Scientist: This site is a chemical mix: a largely greasy surface built from helices, with small alanines beside bulkier leucine, methionine and phenylalanine, and charged residues of both signs among them. A binder has to cover the grease, fit closely over the alanines and answer the charges. The target is an ArsR/SmtB family transcription factor from Ahrensia, possibly one domain of it. Target: MLSVQREEIEILKSRADEVAGILSLMANSKRLLILCFLADGEASVGKIQDTLGIGQSSLSQHLTKLREGNVVATRRDAQTIYYRLADERIVAMMNALCDTFVKGG

The binder is a 94-residue helical miniprotein. Starting design: SLLSIFIEIIADLRLAARRFKERRGESPEEREKERDFRELAKLFMRGFYRALAREYGRERLREFEELVDAYERGELEDEETFRRAIEILRRLRQ

The predicted pose of the binder on its target:
């Protein structure tokens, strides 16, 4: 009984750290715009840069942080790297949030 | 269902809120992260309200709307808001 209760507490702490980490990565204006753009589908670095007007160095730094935090994932097609939202949970979060931003009116 | 998805996300927000609160005293950087989290959470809660109101109607979401309004005004603590939000949405799901 005590070992099961202790195990549940450890699982909850691990989830809390994971979720807090993801939300900390999202809580940046540039990264939030990138994530909202990716909610519609994958995109190359060039497409993201052209659409959002983010400087190349800044964009690279933000994408690296998002990839290392498992918020986005990549695939390669020849010399082009495409970014996408990592999983369905993140997609659902961004869809709810992006409706507020994009469809604001 | 949309209700089930939002309940799960709000439960995660509640866990994160507790973690940020526990870390509040560790550094000014942690306090800033908590402030950033709170602003993001307000945006999520508003978005959830708009999506649910579209699907279920404003009347059924009145209690949830009032909760989101109070949270945006800074009248409620994070964890208490998320706890009450889950309770409201669970009743609506039934």
């Amino acid at each position: 009984m005590l070992s099961v209760q202790r195990e549940e507490i450890e699982i909850l702490k691990s989830r809390a750290d994971e979720v807090a980490g993801i939300l900390s990565l999202m809580a940046n204006s540039k990264r939030l715009l990138i994530l909202c753009f990716l909610a519609d589908g994958e995109a190359s670095v060039g497409k993201i840069q052209d659409t959002l007007g983010i400087g190349q160095s800044s964009l690279s730094q933000h994408l690296t942080k998002l990839r290392e935090g498992n918020v986005v994932a990549t695939r390669r097609d020849a010399q082009t790297i495409y970014y996408r939202l990592a999983d369905e949970r993140i997609v659902a979060m961004m869809n709810a949030l992006c409706d507020t931003f994009v469809k604001g009116g | 269902s949309l209700l089930s998805i939002f309940i799960e996300i709000i439960a995660d927000l509640r866990l994160a809120a507790r973690r940020f609160k526990e870390r509040r005293g560790e550094s000014p950087e942690e306090r800033e992260k908590e402030r950033d989290f709170r602003e993001l959470a307000k945006l999520f809660m508003r978005g959830f309200y708009r999506a649910l109101a579209r699907e279920y109607g404003r009347e059924r979401l009145r209690e949830f709307e009032e909760l989101v309004d109070a949270y945006e005004r800074g009248e409620l603590e994070d964890e208490e808001t998320f706890r009450r939000a889950i309770e409201i949405l669970r009743r609506l799901r039934q």

Colleague: Its helices 1 and 2 make the interface. The structures are computed, and so are the outcomes: each effect is a structure prediction model's judgement of the interface, with no experiment behind it.

Scientist: Begin with F6W/R19A/F20Y/L43F. On binder helix 1, F6 packs on target A96, F20 packs on target A20, and R19 forms a salt bridge with target D17. On helix 2, L43 covers target L97 and F101. What happens?

Colleague: This mutant is predicted to impair binding, so the starting design remains the current lead. The model gives no dependable placement for the new side chains. R19A certainly removes a charge that could pair with D17, but four substitutions came together, and the loss can't be assigned to any one.

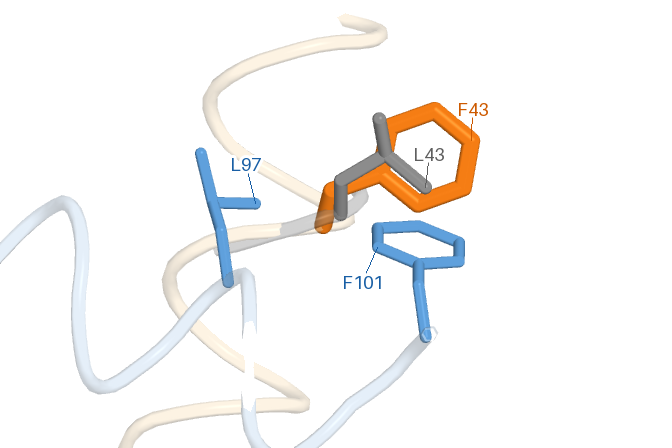
Close-up of L43F, with the old side chain in gray, the new one in orange and target residues L97 and F101 in blue. In every panel, a dashed line is a polar contact in that particular model; the text counts only contacts that most of the models share.

Scientist: Now L15D/F44I/G47A/F48W. L15 on helix 1 lies against target R15 and A16. On helix 2, F44 packs on target M93 and L97, F48 on target A96, and G47 just brushes target A96 and T100.

Colleague: It is a poorer predicted binder than the current lead, which stays. The new contacts can't be read with confidence. F44I gives up an aromatic ring over a greasy patch, which may contribute, though the other three changes are just as open to blame.

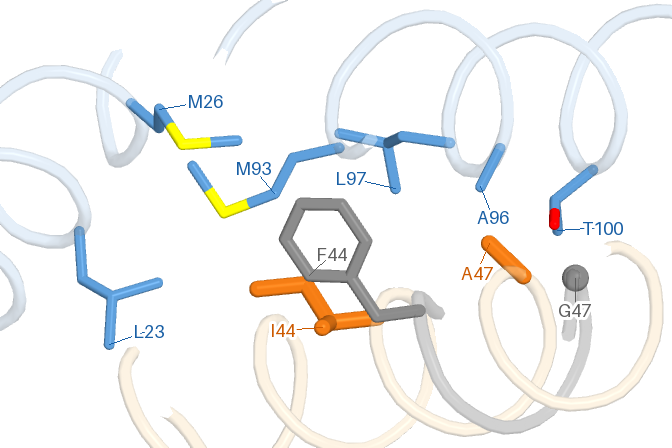
Close-up of F44I and G47A, with target residues L23, M26, M93, A96, L97 and T100.

Scientist: What about R23M/L43F? R23, on helix 1, pairs its positive charge with target D17, while L43 packs on target L97 and F101.

Colleague: The mutant is less likely to bind, by the model, and the current lead is unchanged. The pose is too uncertain to show what M23 or F43 touches. Methionine has no charge to offer D17, a plausible cost, but L43F may matter as well.

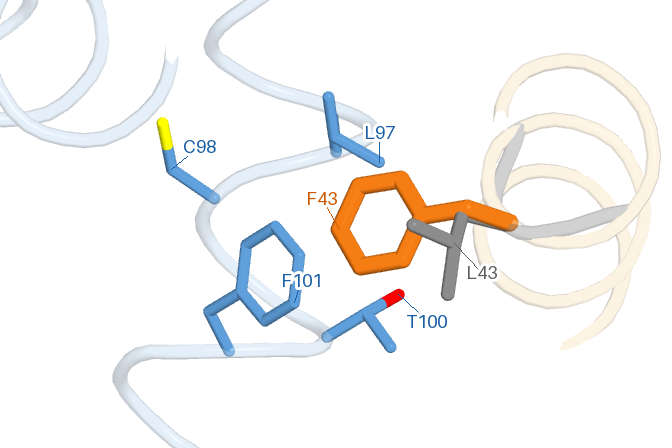
Close-up of L43F, laid onto the earlier design's pose, with target residues L97, C98, T100 and F101.

Scientist: D12E/L13M looks gentler. D12 on helix 1 makes a salt bridge with target R15 and packs on target V19; its neighbor L13 packs on target L23. Acid stays acid, and grease stays grease.

Colleague: Even so, it is predicted to impair binding, and the lead holds. No reliable new contacts emerge. Glutamate keeps the charge but is longer, so it may not fit where aspartate did. L13M is an equally possible cause.

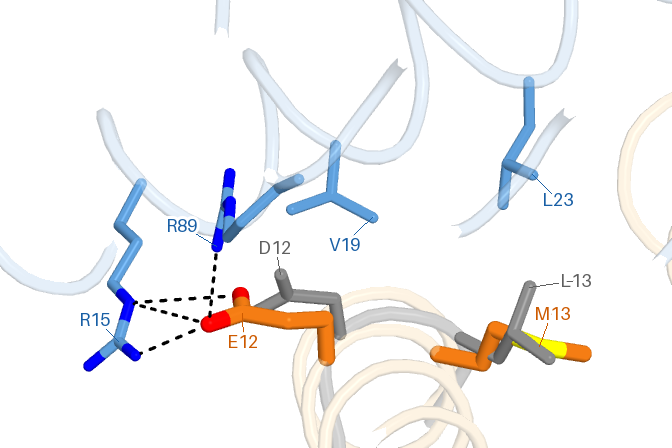
Close-up of D12E and L13M, with target residues R15, V19, L23 and R89.

Scientist: Next, I5L/R19Y, both on helix 1. I5 only grazes target A92, and R19 holds the salt bridge with target D17.

Colleague: This one is predicted to improve binding, and it becomes the current lead. L5 now packs on A92, and Y19 lies against target A16, D17 and A20. Binder A16 loses its packing on target A20. Tyrosine probably repays the lost salt bridge with broader contact, its ring suiting the alanines; how much I5L adds is unresolved.

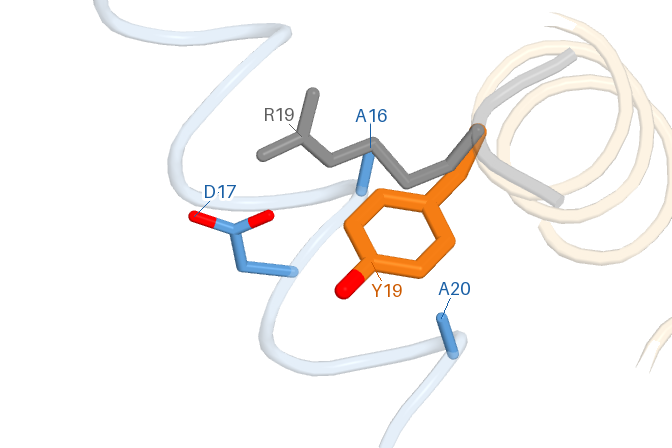
Close-up of R19Y, with target residues A16, D17 and A20.

Scientist: From that lead, take I9Y/D12Y. I9 packs on target M93. D12 now bridges to both target R15 and R89, and still packs on V19.

Colleague: It is a far poorer predicted binder, so both substitutions are dropped. The model can't place either tyrosine convincingly. Y12 has no negative charge to set between two arginines, a likely part of the loss, while the bulk of Y9 may add to it.

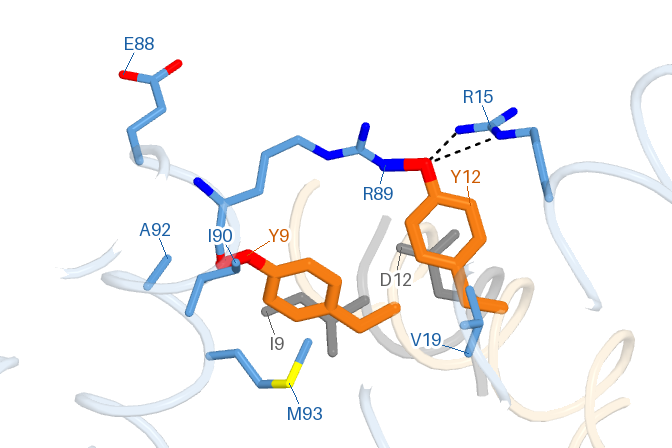
Close-up of I9Y and D12Y, with target residues R15, V19, E88, R89, I90, A92 and M93.

Scientist: Consider A16F/R50S. Binder A16, on helix 1, lightly touches target V19, A20 and L23; R50, on helix 2, skims target T100. Could a large ring at 16 gain more contact?

Colleague: The model strongly disfavors it: the mutant is much less likely to bind, and the current lead stays. Where F16 would sit is unclear. A small residue already in light contact suggests little spare room, so the ring may be too big, though R50S isn't separated from it.

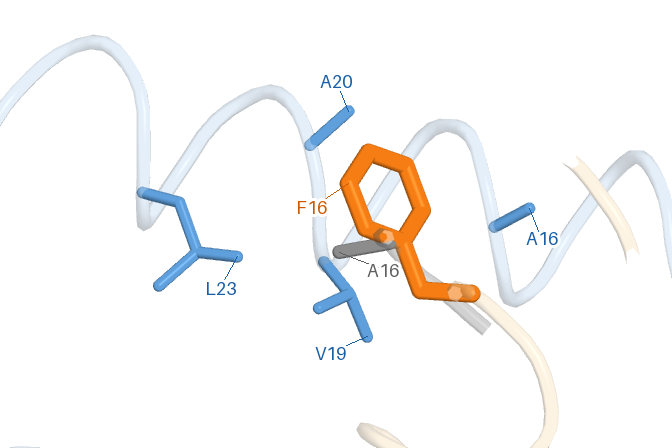
Close-up of A16F, with target residues A16, V19, A20 and L23.

Scientist: F20I/L43I/F44R/R54A changes four contacts. F20 packs on target A20, L43 on target F101, and F44 on target M93 and L97. R54, farther along helix 2, forms a salt bridge with target D99.

Colleague: Binding is predicted to be greatly impaired, and nothing is carried forward. The resulting pose isn't trustworthy. F44R puts a positive charge against a greasy patch and R54A removes one facing an acid; both are plausible costs, but the four can't be ranked.

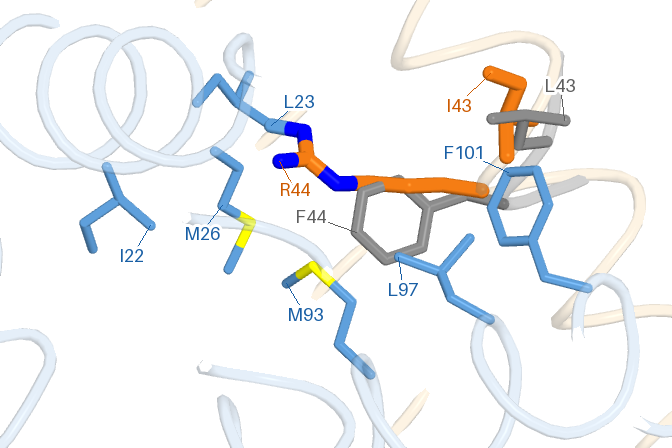
Close-up of L43I and F44R, with target residues I22, L23, M26, M93, L97 and F101.

Scientist: Then I9L/G25E/R50E/R58E. I9 packs on target M93 and R50 skims target T100. G25 and R58, on helices 1 and 3, have no steady target contact.

Colleague: The mutant is a better predicted binder and becomes the current lead. L9 now reaches target R89 and A92 as well as M93. E50 still only skims T100, and E25 and E58 touch nothing steadily. Leucine's different branching probably suits this spot, but the three new acids could contribute in ways the contacts don't show.

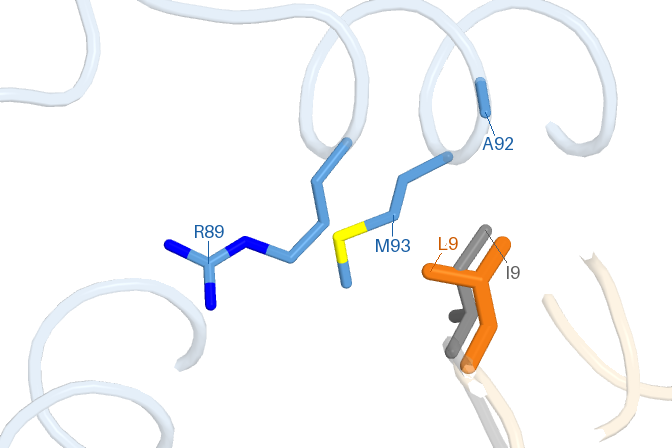
Close-up of I9L, with target residues R89, A92 and M93.

Scientist: Next is D36E/F44W, both on helix 2. D36 brushes target A27. F44 now packs on target L23, M26, M93 and L97. Would a larger aromatic do better there?

Colleague: Not by this prediction: the mutant is far less likely to bind, and the lead is kept. W44 has no settled placement. Tryptophan is still aromatic and greasy, so its extra size is the likelier problem, with some doubt left by D36E.

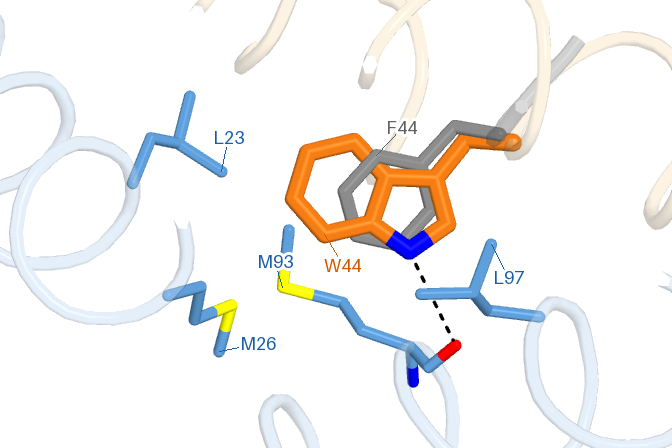
Close-up of F44W, with target residues L23, M26, M93 and L97.

Scientist: D12E returns, now with R46H. In this lead D12 pairs with target R15 and packs on V19, while R46 on helix 2 grazes target T100.

Colleague: The mutant is predicted to impair binding severely, so D12 and R46 both stay. Again there is no pose clear enough to read. The longer acid may displace the charge from its partner, consistent with the earlier D12E mutant, but each time a second substitution came along.

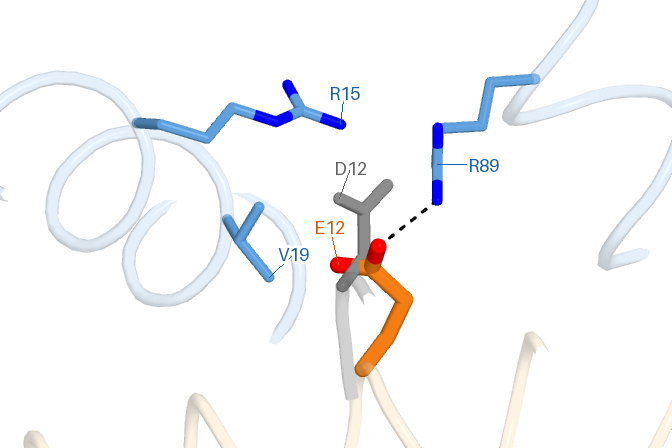
Close-up of D12E, with target residues R15, V19 and R89.

Scientist: How about L5F/L9I/L15V/R23E, all on helix 1? L5 packs on target A92; L9 on R89, A92 and M93; L15 on R15 and A16. R23 now merely brushes target D17.

Colleague: It is a much poorer predicted binder, and the current lead survives intact. The model doesn't commit to new contacts. E23 would bring a negative charge near the acidic D17, a likely penalty, yet the three changes in greasy shape may matter as much.

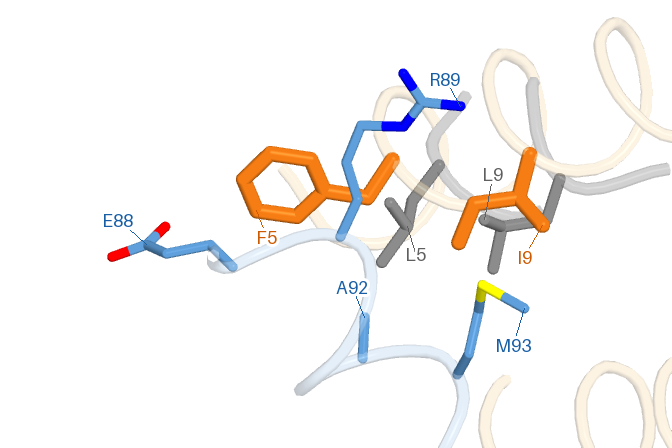
Close-up of L5F and L9I, with target residues E88, R89, A92 and M93.

Scientist: F6Y/L61F is a smaller step. F6 packs on target A96, and L61 on helix 3 has no steady contact with the target.

Colleague: The model finds this mutant more likely to bind, and it is the new current lead. Y6 still packs on A96, F61 still touches nothing on the target, and L40 on helix 2 gains packing on target L32. Tyrosine keeps the ring and adds a polar group, which seems tolerated here. The contacts don't reveal which substitution helps.

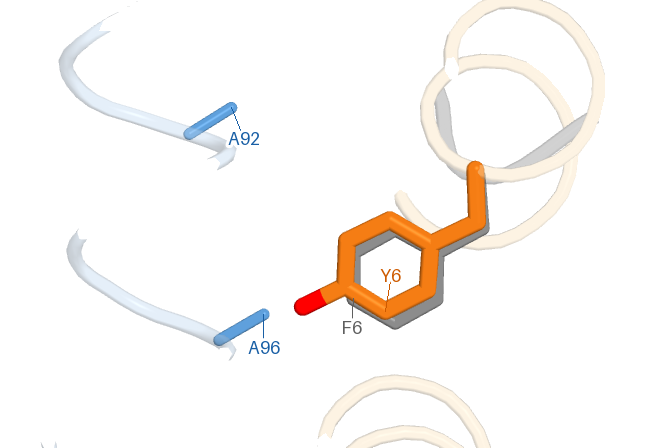
Close-up of F6Y, with target residues A92 and A96.

Scientist: Try D12V/F20I/R46L/R54Y. D12 bridges to target R15 and R89 and packs on V19; F20 packs on target A20; R46 skims T100; R54 pairs with target D99.

Colleague: Predicted binding falls sharply, and the current lead stays. None of the new side chains is placed reliably. Valine could still pack but can't answer the arginines, and Y54 can't replace a positive charge opposite D99. Either could hurt, and the other two changes aren't excluded.

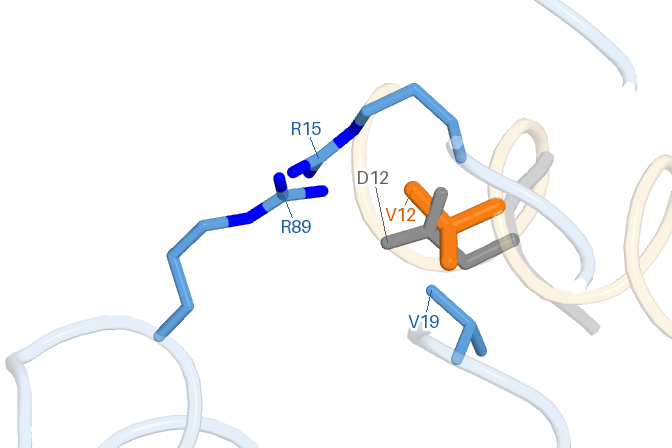
Close-up of D12V, with target residues R15, V19 and R89.

Scientist: And S4E/L92I? Neither S4, near the start of helix 1, nor L92 on helix 4 steadily contacts the target.

Colleague: Predicted binding is essentially unchanged, so the lead isn't replaced. E4 and I92 remain out of steady contact. D12 does lose its salt bridge with target R89 in this model, with no clear effect on the outcome. Positions away from the interface may simply have little influence.

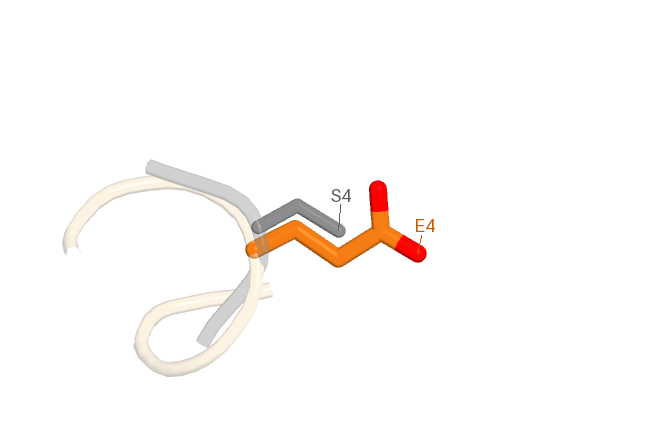
Close-up of S4E, with no target residue close enough to be drawn.

Scientist: Next, Y6F/D12F. Y6 packs on target A96, and D12 in the lead bridges to target R15 and R89 while packing on V19.

Colleague: The mutant is far less likely to bind, by the model, and both residues are retained. Its contacts can't be read. Since F6 was acceptable in earlier leads, suspicion falls more on F12, which puts an uncharged ring beside two arginines. That remains an inference, as the pair wasn't split.

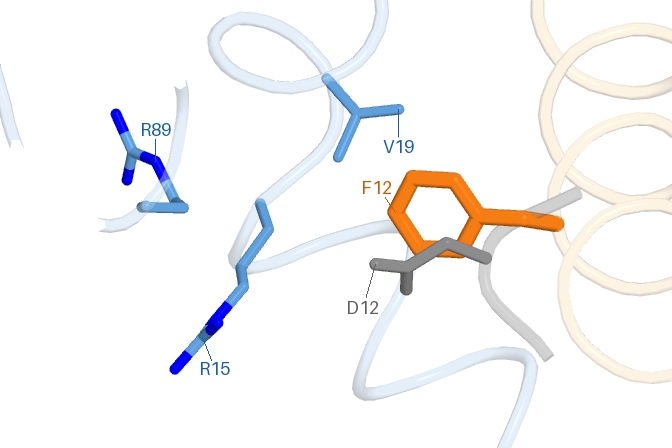
Close-up of D12F, with target residues R15, V19 and R89.

Scientist: Now F20L/K33R/F37N/F44V. F20 packs on target A20, K33 grazes target S24, F37 packs on target L23, and F44 covers L23, M26, M93 and L97.

Colleague: This is a much poorer predicted binder, and the current lead is kept. No firm placement emerges for the replacements. Three aromatic rings disappear, and N37 is polar where the target offers leucine; that loss of greasy cover is a reasonable explanation, though not a divisible one.

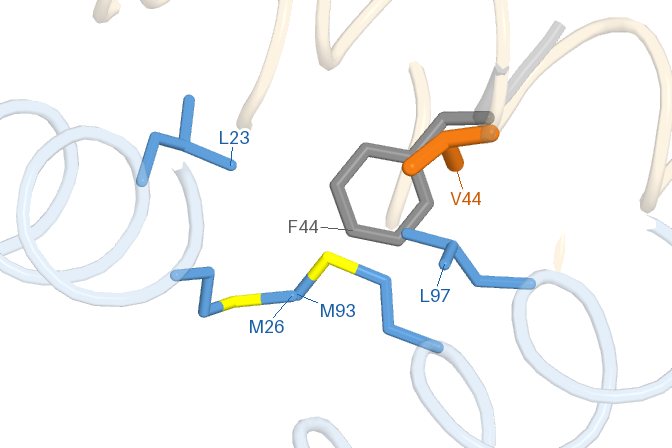
Close-up of F44V, with target residues L23, M26, M93 and L97.

Scientist: So which design stands at the end?

Colleague: The one carrying I5L/R19Y, then I9L/G25E/R50E/R58E, then F6Y/L61F. It is a far better predicted binder than the starting design, with a confidently modelled interface. Final design: SLLSLYIELIADLRLAARYFKERREESPEEREKERDFRELAKLFMRGFYEALAREYGEERFREFEELVDAYERGELEDEETFRRAIEILRRLRQ

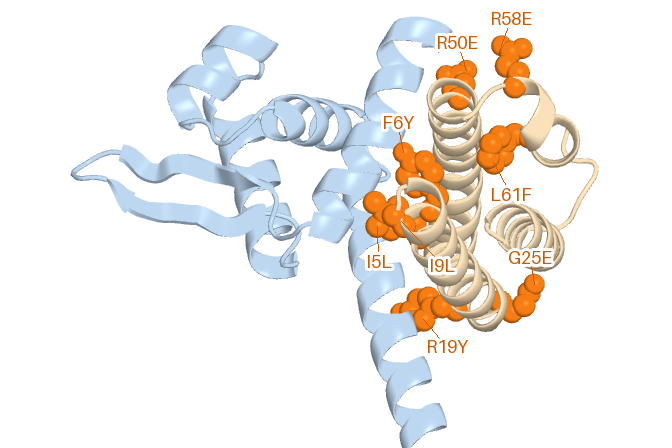
The whole final complex, with the target in pale blue, the binder in pale orange and the side chains that differ from the start as orange spheres.

Scientist: What does this target want from a binder?

Colleague: The predictions favor two helices with a greasy face and a few well-placed charges. On helix 1, L5, L9 and Y6 cover target A92, M93 and A96, and Y19 lies over A16, D17 and A20. Leucine at 5 and 9 and tyrosine at 6 and 19 all arrived in improved mutants, though always with company. Keep binder A16 small.

On helix 2, F44 is the central greasy contact, with F37, L40, L43 and F48 around it. Isoleucine, valine, arginine and tryptophan at 44 all appear in poorer mutants, so phenylalanine is the safest choice. Leucine at 43 likewise outlasts phenylalanine and isoleucine.

For charge, keep aspartate at 12, facing target R15 and R89: glutamate, tyrosine, valine and phenylalanine there all come with losses. Keep arginine at 54 for target D99. Avoid charge against the greasy patch, oversized rings in tight spots and acid near target D17. These are leanings, not proofs, because every mutant combined substitutions.